User: The target is an HTH marR-type domain-containing protein from Gammaproteobacteria.

Target sequence: MITHADISERIALRRLAQSIGEIREASSDLTLQAAHMFLLIAVQPGITSKEIIRETGFSQSSCSRNLAMLSKIHRLGKPGLDLVTAEEDPAERRRKALRLTSKGKELAARLADIHK

Starting minibinder: GPEGMTKNEKKIALILINYLLKLIKSVKGSKPGSSSHKVRVNSLKDVARMMLKYGKVTEEEEKILKEVIKNPNEEAIDKLEKALKEARKELLQ

Modelled complex:
Amino acid sequence: MITHADISERIALRRLAQSIGEIREASSDLTLQAAHMFLLIAVQPGITSKEIIRETGFSQSSCSRNLAMLSKIHRLGKPGLDLVTAEEDPAERRRKALRLTSKGKELAARLADIHK
Amino acid sequence: GPEGMTKNEKKIALILINYLLKLIKSVKGSKPGSSSHKVRVNSLKDVARMMLKYGKVTEEEEKILKEVIKNPNEEAIDKLEKALKEARKELLQ
Repeated sequence: MITHADISERIALRRLAQSIGEIREASSDLTLQAAHMFLLIAVQPGITSKEIIRETGFSQSSCSRNLAMLSKIHRLGKPGLDLVTAEEDPAERRRKALRLTSKGKELAARLADIHK
Repeated sequence: GPEGMTKNEKKIALILINYLLKLIKSVKGSKPGSSSHKVRVNSLKDVARMMLKYGKVTEEEEKILKEVIKNPNEEAIDKLEKALKEARKELLQ
């Protein structure tokens, strides 16, 4: 016998699947690690790559590679997704605050709306 | 209950009704022909199938749901939205 709890679980998983689909539509090449980092930046504006590494366990090289993909300029001057930007911390130049671009904010808003 | 819906059945119907109404808003808020719109319409159809299977729908509700599944045009979706709001109202009484 199916319960309302079972139905609620299926709906929650459908919302998650829809969220993944929206992310994949933004880029078919987006890795799961890059999507994870995008969401952490979305929920914690100003987060640093050091803080992302601490929270996720990602390697520094993987984090750098995925941030480049999420940024306006990827590698060798190629365009990135323009979802994330970095701002220098006036107090500590080596420490860059990560934030969403306007394009990134539009994507985050669509993802959040799926789960309302 | 042999006379009506059990507490569990009413909860299932309300959960599905509320989600279908949200999906209808999502479909209406996307550009026809876009890939986003196609995905949202497919989600609406899938949950409409869940409503048919688990929602204890009336004969009229079944017809409206099947019409959206077959041809999710604007008229069919508007008819479904109206029927869902009526069903929710009756379940909350």

All structures and binding outcomes here come from prediction, not measurement.

The first round mutates the binder's I to K at position 12, in helix 1, where it packs against target I2, T3, H4 and I7. What happens?

Reply: The design is predicted to bind far worse, with no reliable placement on the target. A charge probably suits this largely nonpolar patch poorly. The starting design remains the baseline.

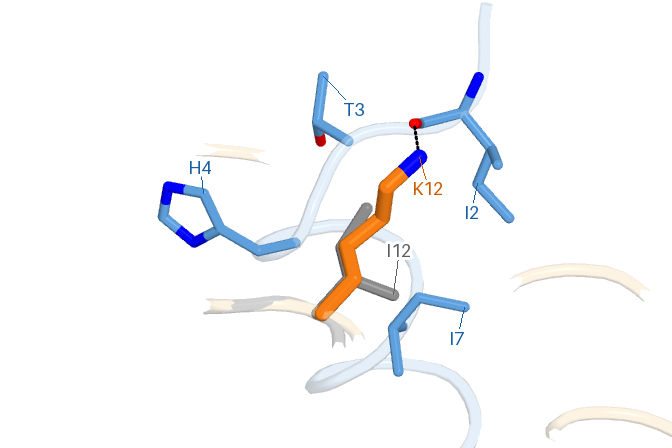
I to K at position 12 beside target I2, T3, H4 and I7, with the old side chain gray, the new orange and target residues blue. In every panel, a dashed line is a polar contact in that particular model; a bond that most other predictions lack is treated as absent in the text.

User: What about Y to K at position 54, in helix 2? The tyrosine rests on target I2 and I7 and hydrogen-bonds to R10.

Reply: It ranks far lower, and no dependable complex emerges. Lysine likely covers the isoleucines less well than a ring, and it would bring positive charge near target R10.

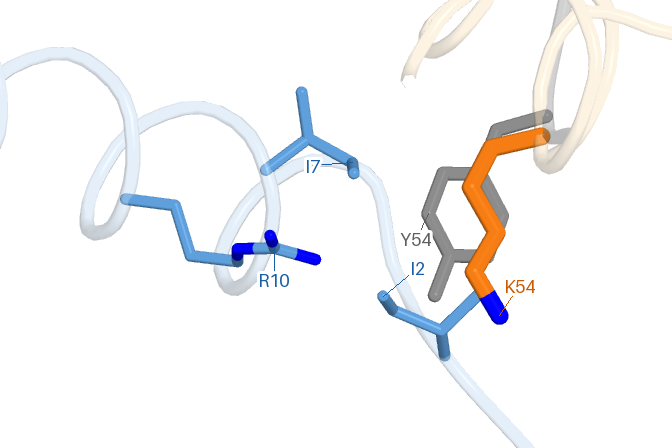
Y to K at position 54, with target I2, I7 and R10.

User: Next come N to I at position 8 and S to K at position 35. Binder N8 touches target T3 and hydrogen-bonds to H4 and the backbone of I2 and H4. Binder S35 hydrogen-bonds to target E25.

Reply: The pair is predicted to weaken binding greatly, leaving the binder's placement uncertain. Isoleucine's side chain cannot make asparagine's hydrogen bonds, though either mutation could be responsible.

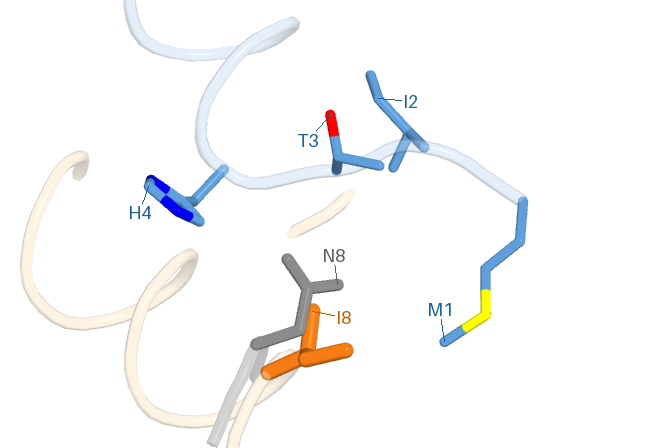
N to I at position 8, with target M1, I2, T3 and H4.

User: How does I to T at position 12 fare, in place of the isoleucine covering target I2, T3, H4 and I7?

Reply: It is predicted to bind worse. Threonine reaches only target I7, and elsewhere binder K22 loses its salt bridge to target D113. The smaller, more polar side chain seems unable to fill the patch.

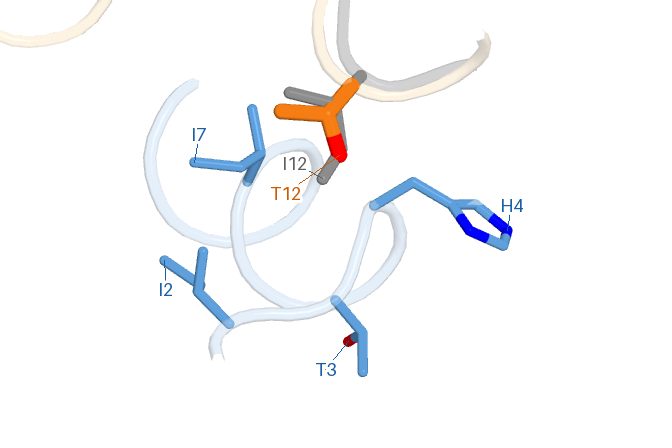
I to T at position 12, with target I2, T3, H4 and I7.

User: Suppose I to M at position 12, on that same patch, comes with Y to H at position 19. The tyrosine lies against target I11, R14 and R15.

Reply: That ranks far lower, without a trustworthy bound structure. Both packing sites change together, so their effects cannot be separated.

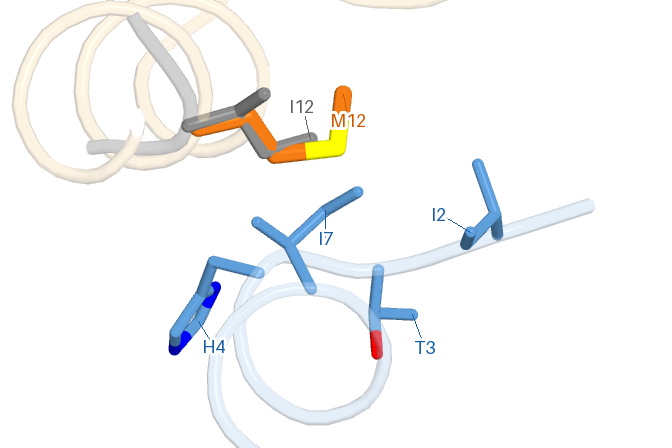
I to M at position 12, with target I2, T3, H4 and I7.

User: And Y to R at position 19 with Y to F at position 54? Binder Y19 contacts target I11, R14 and R15, while Y54 contacts I2, I7 and R10.

Reply: The design ranks about the same, so the baseline stays. Binder R19 packs on target I11 and R15 and hydrogen-bonds to Q18, perhaps offsetting the like charge of R15. Binder F54 keeps the isoleucine contacts without the bond to target R10, suggesting that the ring matters more than its hydroxyl.

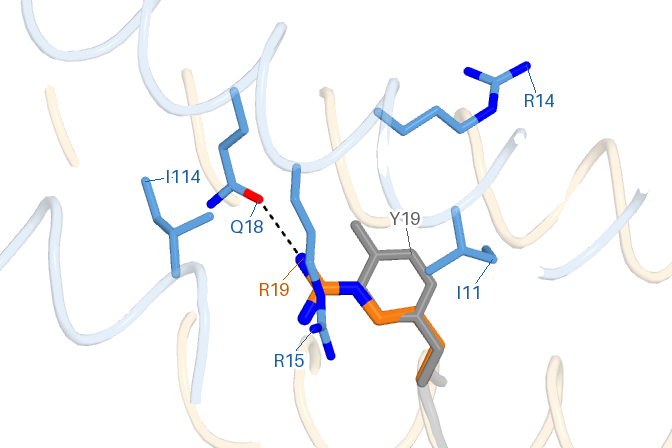
Y to R at position 19, with target I11, R14, R15 and Q18.

User: Now take I to L at position 12 and D to N at position 46. The isoleucine sits on target I2, T3, H4 and I7, and the aspartate, in helix 2, forms a salt bridge with target R14.

Reply: Together they are predicted to bind far worse, and no convincing complex forms. Leucine's different branching may fit poorly, and asparagine lacks the charge for a salt bridge.

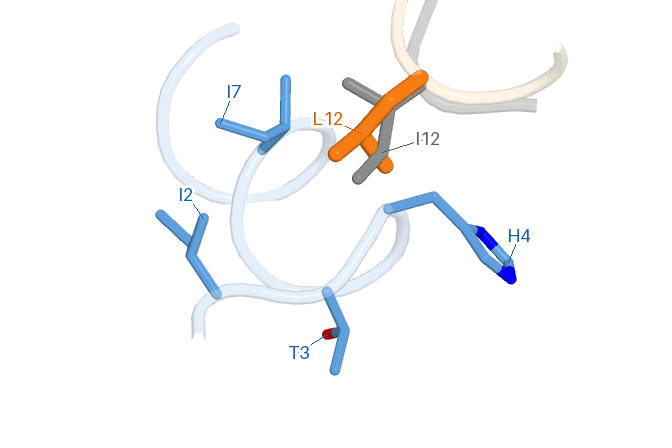
I to L at position 12, with target I2, T3, H4 and I7.

User: What of Y to P at position 19 with S to T at position 36? The tyrosine meets target I11, R14 and R15, while the serine only grazes E22 and E25.

Reply: This ranks far lower, with the binding arrangement unresolved. Proline is the likelier cause, since it tends to disrupt helices, but neither mutation is tested alone.

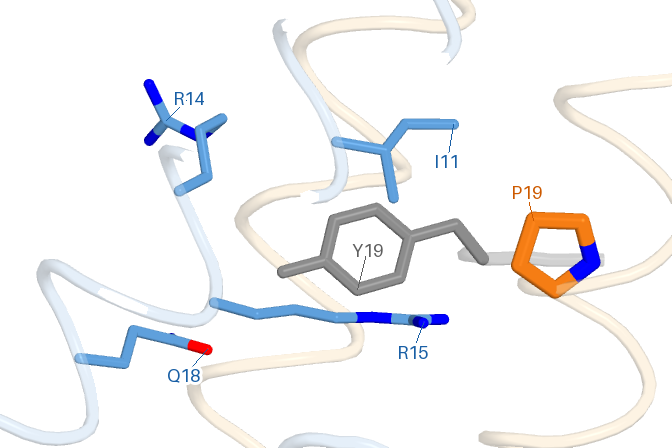
Y to P at position 19, with target I11, R14, R15 and Q18.

User: Does Y to I at position 19, by itself, change things for that site against target I11, R14 and R15?

Reply: It is predicted to weaken binding sharply, and the binder finds no reliable position. A short, branched, nonpolar side chain may lack the reach and polarity for a site bordered by arginines.

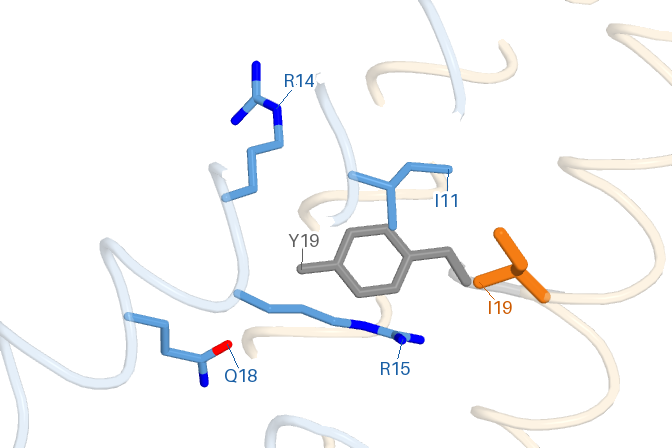
Y to I at position 19, with target I11, R14, R15 and Q18.

User: Another round pairs I to M at position 12 with D to N at position 46. The old residues contact the target's I2 to I7 patch and R14, respectively.

Reply: The design is predicted to bind worse. Methionine keeps isoleucine's packing partners, while asparagine touches target R14 without a salt bridge. Binder K22 also loses its bridge to target D113, so the lost charge pairs may contribute. With the same mutation at position 46, leucine fares much worse, suggesting that flexible methionine fits position 12 more easily.

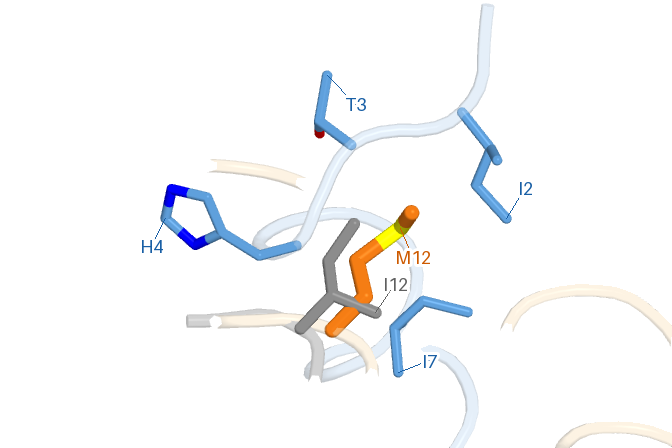
I to M at position 12, with target I2, T3, H4 and I7.

User: What happens with K to P at position 11, where the lysine leans on target H4?

Reply: It ranks far lower and yields no credible complex. Proline probably distorts helix 1 beside the binder's contact residues N8 and I12.

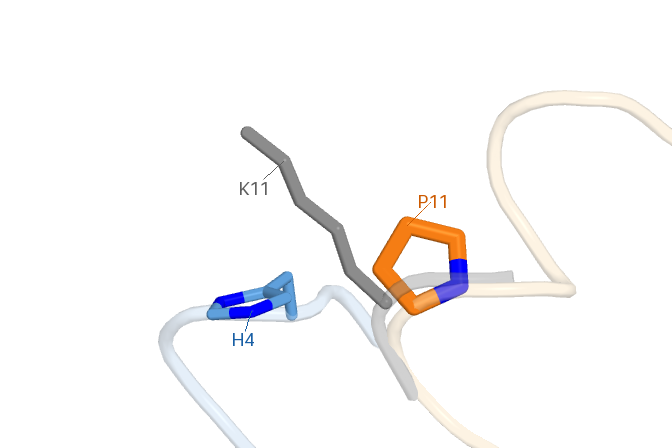
K to P at position 11, with target H4.

User: Consider N to E at position 8 with K to H at position 22. The asparagine hydrogen-bonds to target I2 and H4. The lysine bonds to the backbone of target D113, forms a salt bridge with its side chain, and packs on I114 and K116.

Reply: The pair is predicted to strengthen binding and becomes the baseline. Binder E8 packs on target T3 and H4 and hydrogen-bonds to the side chain and backbone of H4. Binder H22 bonds to the backbone of target I114. Glutamate may fit H4 more snugly, or removing lysine may ease repulsion near target K116, but neither mutation can take sole credit.

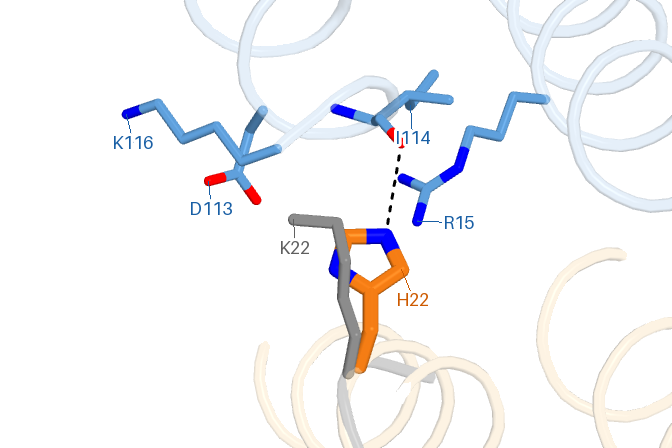
K to H at position 22, with target R15, D113, I114 and K116.

User: On that baseline, what about Y to F at position 19 and Y to P at position 54? The tyrosines start out against target I11, R14 and R15, and against I2, I7 and R10, respectively.

Reply: The result is predicted to bind far worse, with no dependable placement. Proline removes the ring at position 54 and may disturb helix 2, so this says little about phenylalanine at position 19.

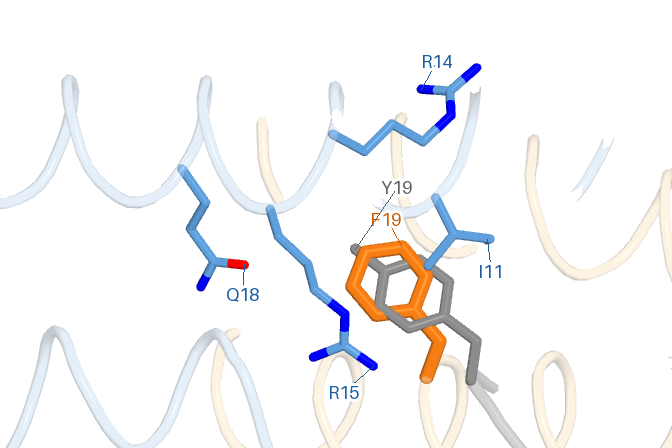
Y to F at position 19, with target I11, R14, R15 and Q18.

User: Next are Y to E at position 19 and S to H at position 35. The tyrosine packs on target I11, R14 and R15, and the serine hydrogen-bonds to E25.

Reply: This ranks higher, and both mutations carry into the new baseline. Binder E19 still touches target I11 and forms salt bridges with R14 and R15. Binder H35 packs on and bonds to target E25, and binder S43 gains a hydrogen bond to target R14. Charge pairing plausibly helps, although the mutations are not separated. Since arginine is also tolerated at position 19 in another pair, a long side chain with a polar tip may be the shared requirement.

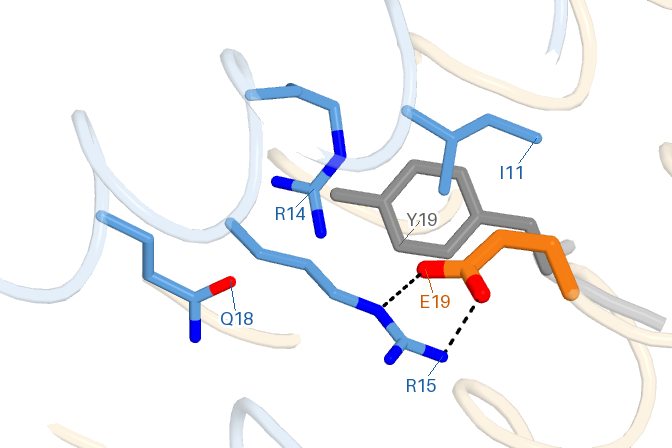
Y to E at position 19, with target I11, R14, R15 and Q18.

User: How about S to L at position 36? In this baseline, the serine hydrogen-bonds to target E22.

Reply: Predicted binding is about unchanged, and serine stays. Leucine packs on target E22 and R110, and binder R40 gains a salt bridge to target E22. These contacts may simply compensate for the lost hydrogen bond.

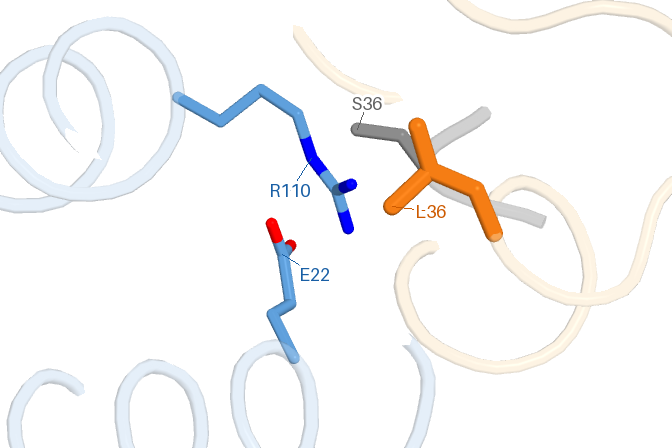
S to L at position 36, with target E22 and R110.

User: What follows from E to Y at position 8 with R to V at position 40? The glutamate holds target T3 and H4, while the arginine only brushes Q18 and R110.

Reply: They are predicted to weaken binding greatly. Tyrosine bonds to the backbone of target I2 but gives up H4, and valine packs on target Q18. Binder I12 also loses target T3 and I7. The bulky ring may dislodge this end of the interface, though valine could contribute.

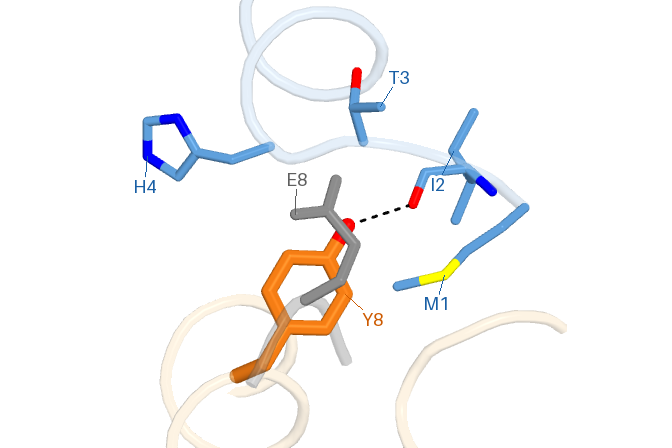
E to Y at position 8, with target M1, I2, T3 and H4.

User: And S to E at position 36, replacing the serine bonded to target E22?

Reply: It ranks about level, leaving the baseline in place. Glutamate packs on target R110 without a salt bridge, and the bond to E22 disappears. This position appears tolerant of quite different side chains.

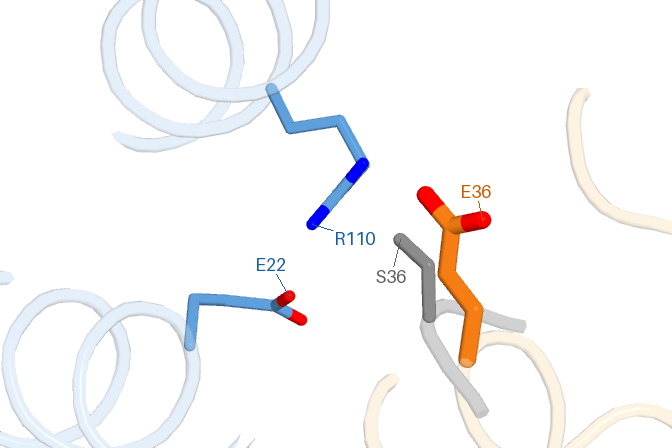
S to E at position 36, with target E22 and R110.

User: What about H to G at position 35? The histidine packs on target E25 and hydrogen-bonds to it.

Reply: The design is predicted to bind better and becomes the baseline. Glycine hardly contacts target E25, but binder V39 now packs on target G21, E22 and E25. Removing the side chain probably lets helix 2 settle closer, outweighing the lost bond.

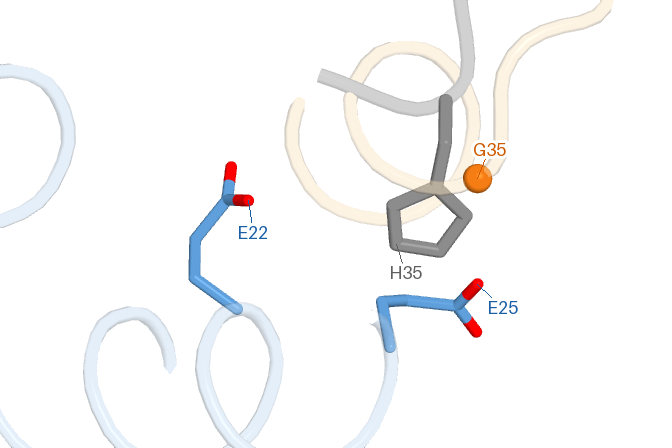
H to G at position 35, with target E22 and E25.

User: Which design is best overall, and what does this target want from a binder?

Reply: The best is that baseline, which carries E8, E19, H22 and G35. It is predicted to bind far better than the start, with a confidently modelled interface.

Final sequence: GPEGMTKEEKKIALILINELLHLIKSVKGSKPGSGSHKVRVNSLKDVARMMLKYGKVTEEEEKILKEVIKNPNEEAIDKLEKALKEARKELLQ

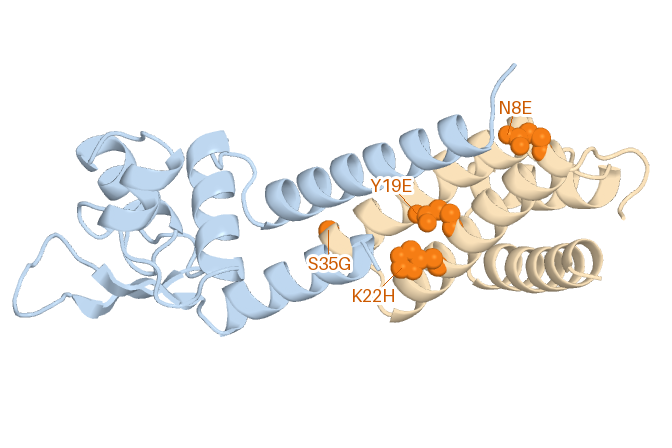
The whole final complex, with the target pale blue, the binder pale orange and side chains that differ from the start as orange spheres.

The predictions favor nonpolar cover for target I2, I7 and I11. Isoleucine does best at binder position 12, and an aromatic ring suits position 54, with binder I15, L16, V47 and M50 completing the surface.

Around that core, they favor polar partners: glutamate at binder position 8 for target H4, glutamate at 19 for target R15, and histidine at 22 for the backbone of target D113 and I114. Each of these arrives with a second mutation, so its individual value is uncertain. Binder S43 and D46 meet target R14. Near target E25, glycine at position 35 appears to make room for binder V39, while position 36 is permissive.

The predictions argue against lysine at positions 12 or 54, threonine at 12, isoleucine at 19 and proline in the contacting helices. Less certainly, they disfavor isoleucine or tyrosine at position 8 and removing the charge at 46.